The binder covers a mostly helical face of a ChlI/MoxR AAA lid domain-containing protein, where a hydrophobic patch is bordered by arginines, a histidine and the target's N-terminus. All structures and binding effects here are model predictions, and experiments might show otherwise.

The target sequence is: MAAVHLEEKVLDYVVELGFATREPTAYGMEDLEDLIEFGTSPRATIFLARTSRARAYVQGRDFVMPDDVKAMAPLVLRHRLRTTYEADARGIDADEIMRRVLAAVPAP

The starting design, a 69-residue minibinder, is: MTPEEEYAEAYRILAGALRSVARFGATMDDSPEDKRRYSDLLDYLESAIDAVEEADRNARADRARKANQ

Predicted complex (target, then binder):
Amino acid sequence: MAAVHLEEKVLDYVVELGFATREPTAYGMEDLEDLIEFGTSPRATIFLARTSRARAYVQGRDFVMPDDVKAMAPLVLRHRLRTTYEADARGIDADEIMRRVLAAVPAP
Amino acid sequence: MTPEEEYAEAYRILAGALRSVARFGATMDDSPEDKRRYSDLLDYLESAIDAVEEADRNARADRARKANQ
């Protein structure tokens, strides 16, 4: 797996997805600030990068595509988010939050 | 088992772990039991990634050792 390339643009995308859960207002998602109690950690960002490389690898590629990150982000990051009581009361779960994050953060 | 055979086995396990995460993630609900099972599955996926990386290092080390003989 060491041979699977993660270009700088794609790595930046991985980092920005994690950052958007911590600073949603920076991405115009001001309503999410009250819905996320704990955003993802740097460890979750590292795991997203590792799993994106793993996905490319098993698909027979030696490079990560933005689509690998998009496929893995909800699977990895949904588990690393903590929603607020406000989110629970509104029926807004981590999957919906990740859907909004993916829609707001531009892929390279 | 040769380093290449260990690498091939680790690859198959990784591919299976990725499919299992995707499949269970698509069908699980918010129950504490499903959340726990998903957490265990993600830990297993991480272990499978670790195993592939270790097998790759071992295969590279073996190749380097033989090239120096």

The binder's first helix lies across target A54, Y57, V58 and L75, and the connecting loop passes target R78. The second helix runs back over target H79, F47, T51 and M1, presenting acidic side chains to target R50. Each variant is made from the baseline, the best design so far, and compared with it.

The first variant combines Y38->I, E46->V and D50->E in the second helix. Binder Y38 hydrogen-bonds to the backbone of target L75 and leans on target R78. Binder E46 and D50 form salt bridges with target R50, and E46 also touches target F47. The combination is predicted to be detrimental to binding and is dropped. No reliable pose emerges, but isoleucine cannot keep the hydrogen bond, nor valine the salt bridge, which may explain the loss.

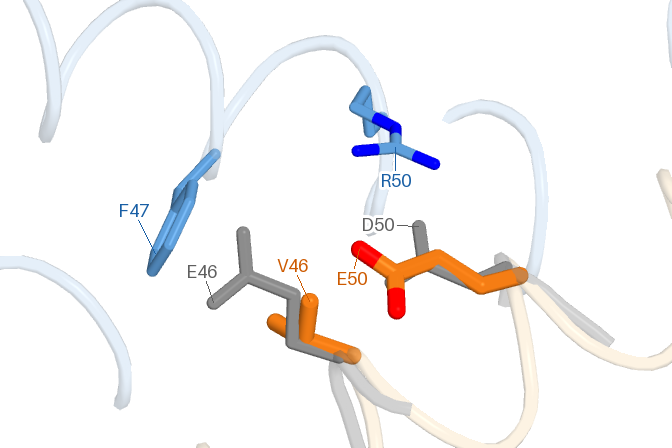
E46->V and D50->E beside target F47 and R50, with old side chains gray, new ones orange and target residues blue. Here and below, any dashes link polar atoms that lie close in one sampled model; the text follows the consensus of the predictions, so the two can differ.

Next come L18->M, Y38->E and D56->V. Binder L18 rests on target A54 and V58, binder Y38 on target L75 and R78, and binder D56 grazes target M1 and A2. The modelled association seems to deteriorate, so the starting design stays. The placement is uncertain, though a carboxylate at binder position 38 would plausibly be a poor partner for a backbone carbonyl.

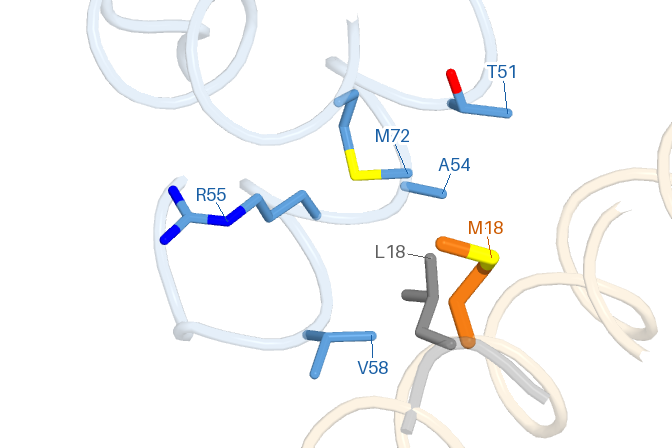
L18->M among target T51, A54, R55, V58 and M72.

Y11->Q, Y38->H and D50->N alter both helices. Binder Y11 lies against target Y57 and V58, bonding to the latter's backbone, while binder Y38 holds target L75 and R78, and binder D50 pairs with target R50. This variant is predicted to be a far stronger binder and becomes the baseline.

Binder Q11 lies on target Y57 and hydrogen-bonds to it. Binder H38 keeps the bond to the target L75 backbone while nestling against target L75 and H79, and binder N50 holds target R50 through a hydrogen bond. Elsewhere, binder L14 reaches target M1 and binder L42 reaches target F47. Target R78 trades a backbone bond from binder G25 for a salt bridge with binder D30. Smaller polar side chains may let the helices seat better, but no single replacement can take the credit.

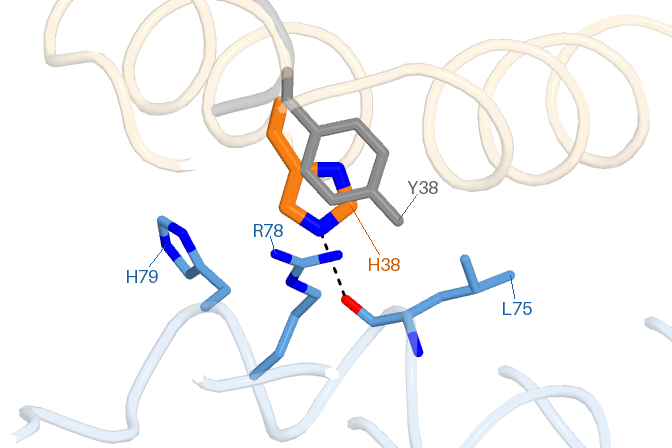
Y38->H with target L75, R78 and H79.

V52->Y changes a second-helix valine that sits against target M1 and Y57. The computed verdict is a large loss, and the valine stays. There is no dependable pose to inspect; the ring is probably too bulky for that space.

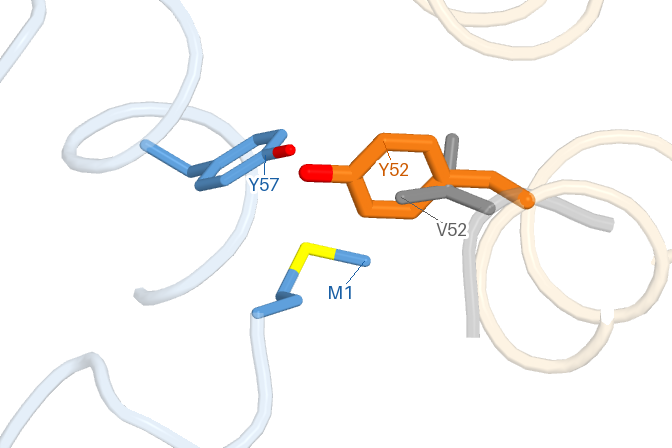
V52->Y overlaid on the baseline pose, near target M1 and Y57.

L45->M replaces a second-helix leucine resting on target T51. It is predicted to be detrimental to binding and is not kept. The methionine retains that contact and extends to target F47 and M72, so the contacts do not explain the loss.

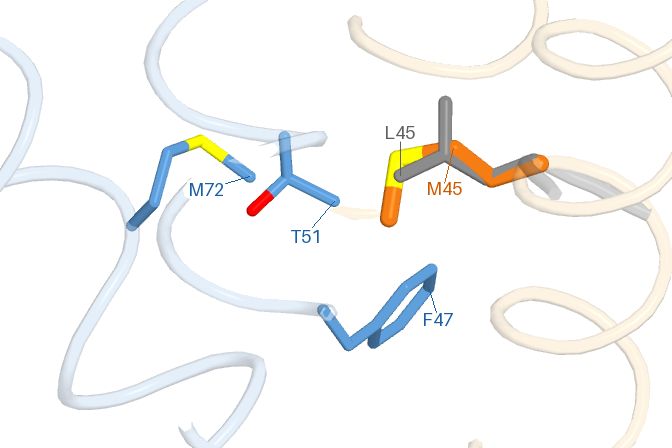
L45->M with target F47, T51 and M72.

L42->Q, V52->L and D56->E all fall in the second helix. Binder L42 covers target F47 and H79, binder V52 meets target M1 and Y57, and binder D56 brushes target M1. The predicted association deteriorates sharply, leaving the baseline unchanged. With no trustworthy pose, the suspects are a polar amide against the target's rings and extra bulk at binder position 52.

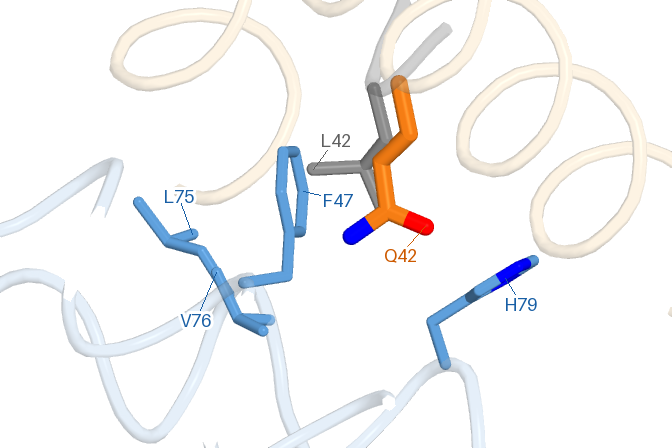
L42->Q overlaid on the baseline pose, with target F47, L75, V76 and H79.

Another variant carries L18->Y, A22->V and D56->N. Binder L18 sits among target A54, V58 and M72, while binder A22 and D56 only skim target L75 and M1, respectively. It is expected to be a far weaker binder and is discarded. Its position is unresolved, but larger side chains on the first helix could hold it off the hydrophobic patch.

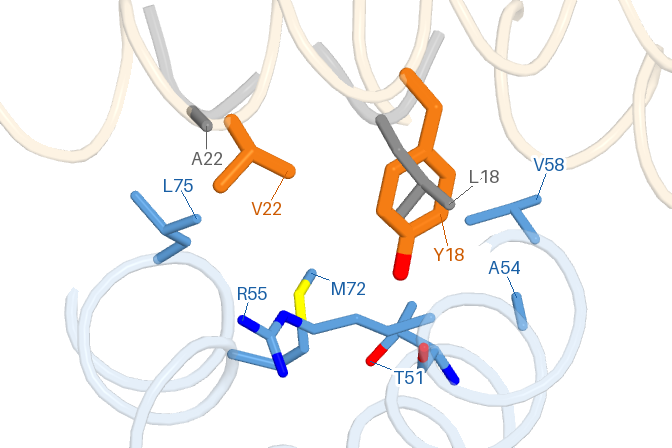
L18->Y and A22->V overlaid on the baseline pose, near target A54, V58, M72 and L75.

A15->Y, G25->Y and E46->I come together. Binder A15 faces target V58, binder G25 lightly touches target L75 and R78, and binder E46 spans target F47 and R50. The predicted verdict is a heavy loss, and none is retained. No clear pose results; crowding by the tyrosines and removal of the salt bridge could both contribute.

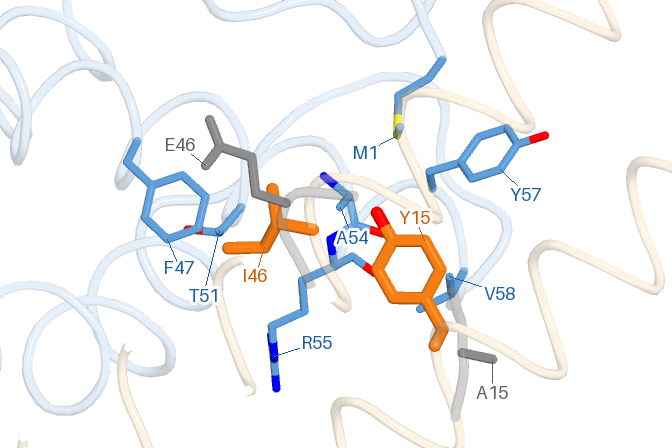
A15->Y and E46->I overlaid on the baseline pose, with target residues including F47 and V58.

Now take D30->E, L45->F and I49->M. Binder D30, in the loop, pairs with target R78 near the like-charged target D93. Binder L45 touches target T51, and binder I49 fits among target M1, R50, T51 and A54. The set is predicted to be about neutral for binding, so the baseline stands.

Binder E30 keeps the same neighbours, binder F45 adds target A54 and M72, and binder M49 adds target F47. On the first helix, L18 gains target R55, but L14 and L18 lose target A54, and V21 loses target L75. One helix seems to gain at the other's expense.

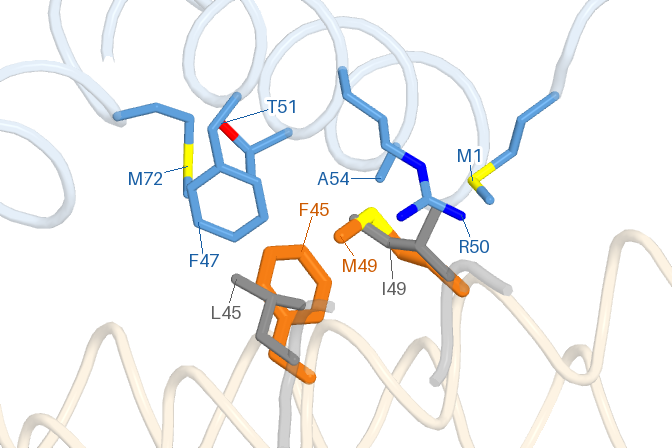
I49->M and L45->F with target M1, F47, R50, T51, A54 and M72.

Y7->L replaces a tyrosine early in the first helix that hydrogen-bonds to target Y57. The modelled association seems to improve, and this becomes the baseline. The leucine hardly reaches target Y57, so new contacts do not account for the gain. Perhaps the peripheral hydrogen bond is worth little, and leucine better supports the helix.

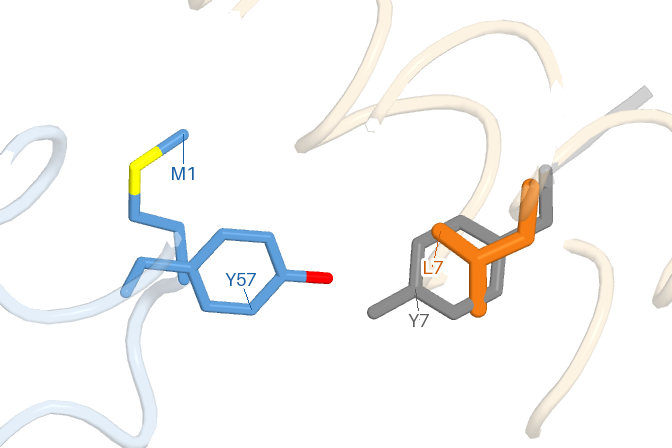
Y7->L near target M1 and Y57.

L7->F, A22->E and D56->E change binder residues in only glancing contact with target Y57, L75 and M1, respectively. This variant is predicted to bind far more weakly and is set aside. It cannot be placed reliably, although a charge brought beside the hydrophobic target L75 is a plausible cause.

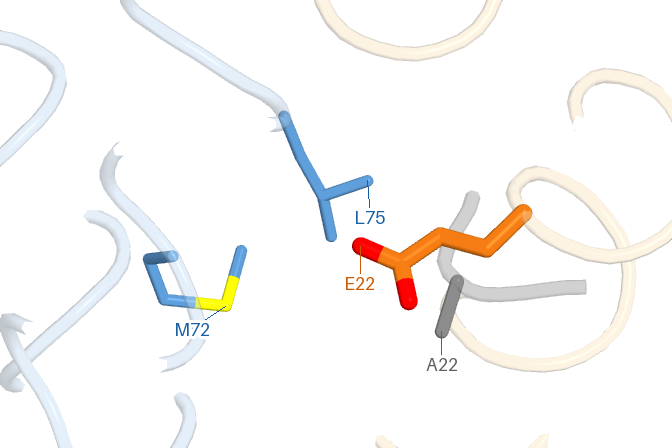
A22->E overlaid on the baseline pose, beside target M72 and L75.

I49->Q, E53->F and R60->K run along the second helix. Binder I49 contacts target M1, R50, T51 and A54. Binder E53 lies on target M1 and pairs with target R50, while binder R60 just reaches target A3. The computed verdict is a large loss, and the baseline stays. Lacking a firm pose, one can only suspect the burial of an amide and the missing salt bridge.

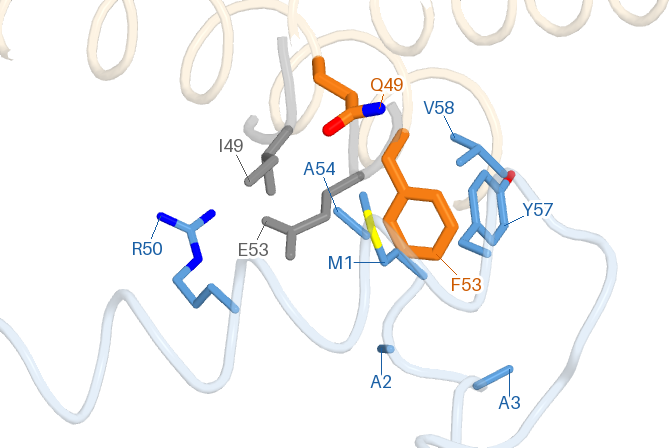
I49->Q and E53->F overlaid on the baseline pose, with target residues including M1, R50 and A54.

The next variant has A15->L, S39->Q and D56->M. Binder A15 abuts target V58, and binder S39 and D56 graze target H79 and M1, respectively. The set is expected to be highly detrimental to binding and is dropped. The geometry is uncertain, but as with tyrosine earlier, binder position 15 may lack room for a large side chain.

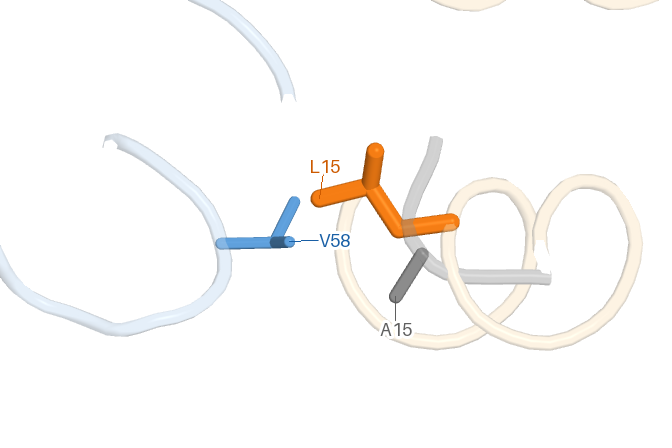
A15->L overlaid on the baseline pose, against target V58.

E53->D shortens the binder glutamate that lies along target M1 and forms a salt bridge with target R50. The predicted association deteriorates greatly, so glutamate stays. No convincing pose remains. Because the charge is unchanged, the likely issue is reach, possibly compounded by aspartate's poorer fit in a helix.

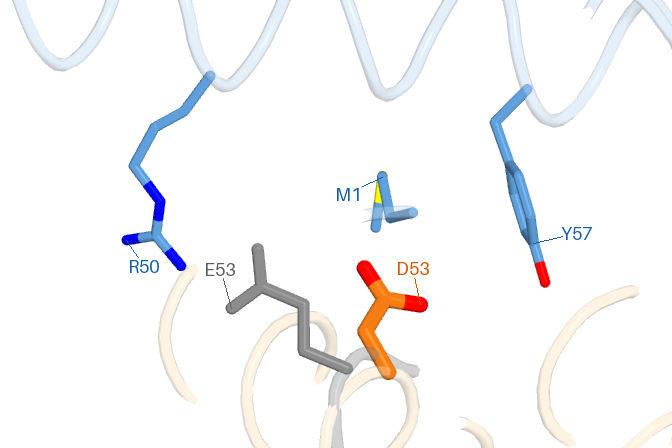
E53->D overlaid on the baseline pose, with target M1, R50 and Y57.

L14->F, E46->D and R60->E involve both helices. Binder L14 meets target M1, A54 and V58, binder E46 engages target F47 and R50, and binder R60 brushes target A3. This variant is computed to be a much weaker binder and is not carried forward. The pose is doubtful; the ring may crowd the patch, and the shorter acid may struggle to reach target R50.

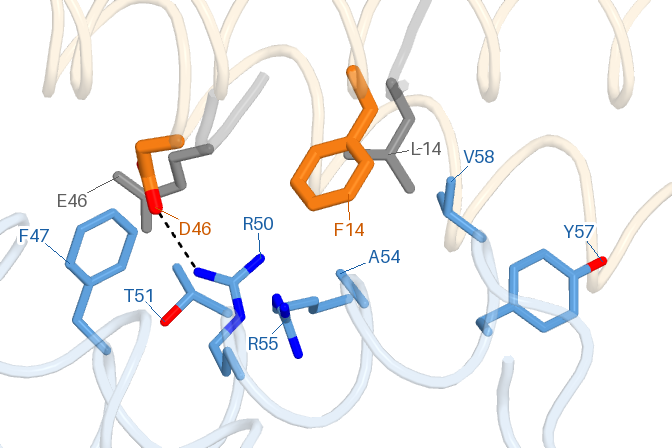
L14->F and E46->D with target residues including F47, R50, A54 and V58.

D29->T, S39->G and D56->E alter the loop and second helix. Binder D29 has no steady partner, while binder S39 and D56 skim target H79 and M1, respectively. The predicted verdict is a gain, and all three enter the baseline.

Binder T29 only grazes target R78, and binder G39 target H79. Binder E56, however, lies against target Y57 and hydrogen-bonds to it and to the target M1 backbone. That extra reach is a plausible explanation, but it is never tested alone. The same replacement appears in two much poorer variants, where its companions may outweigh it.

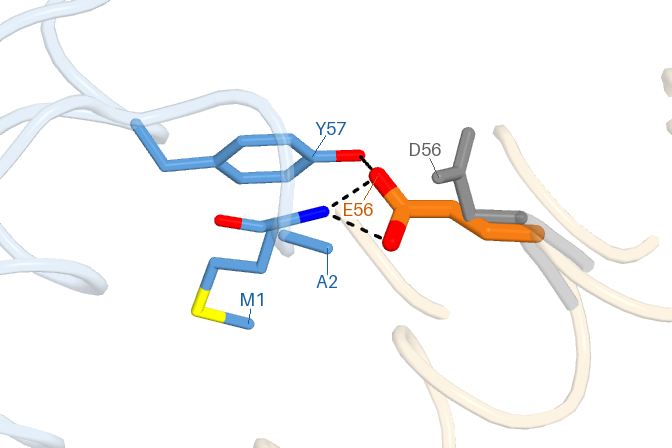
D56->E with target M1, A2 and Y57.

Then come L7->V, M28->K and L42->Y. Binder L7 scarcely meets target Y57, binder M28 rests on target R78, and binder L42 covers target F47 and H79. Together they are predicted to be strongly detrimental to binding, and the baseline holds.

Binder V7 remains marginal, and binder K28 has no steady contact. Binder Y42 leaves target F47 to lie against target H79 and L75, hydrogen-bonding to the former and to the latter's backbone. Binder G25 regains its backbone bond to target R78, but binder D30 loses its salt bridge to that arginine, its bond to the target A94 backbone and its proximity to target D93. The lysine may be repelled by target R78, unseating the loop.

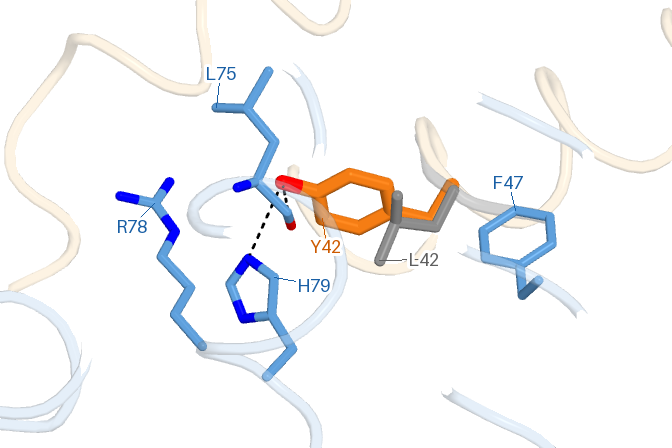
L42->Y with target F47, L75, R78 and H79.

The best design overall therefore carries Y7->L, Y11->Q, D29->T, Y38->H, S39->G, D50->N and D56->E. It has a confidently modelled interface and is predicted to bind far better than the start.

Its sequence is: MTPEEELAEAQRILAGALRSVARFGATMTDSPEDKRRHGDLLDYLESAINAVEEAERNARADRARKANQ

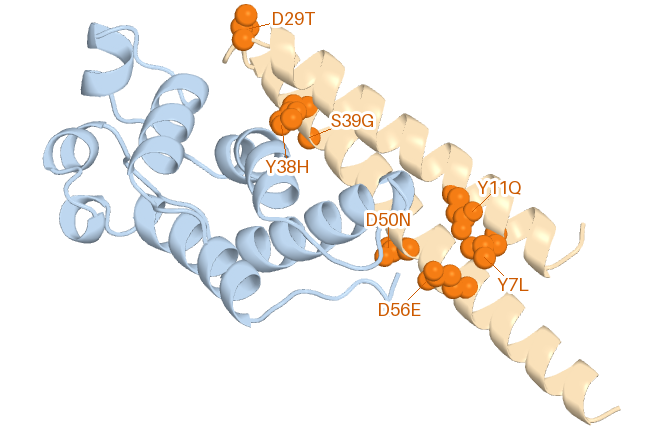
The whole final complex, with the target pale blue, the binder pale orange and side chains that differ from the start as orange spheres.

Against this target, the predictions favor a closely fitted aliphatic centre. Binder L14, A15, L18 and V21 cover target A54, V58, M72 and L75, while binder L42, L45, I49 and V52 cover the stretch from target H79 and F47 past T51 to M1.

Around that centre, they favor polar groups of suitable length. Target R50 takes binder glutamates at 46 and 53, with a neutral asparagine accepted at 50. Target Y57 takes binder Q11 and E56, and the target L75 backbone takes a donor such as binder H38. Target R78 is held by the binder loop's M28 and D30. At binder position 7, leucine is preferred to tyrosine.

The clearest things to avoid in the binder are tyrosine at 52, aspartate at 53 and, less severely, methionine at 45, each tested alone. Combined replacements also argue, less firmly, against bulk at 14, 15 and 18, polar groups in the centre, and a positive charge beside target R78. Added contacts alone do not ensure better predicted binding.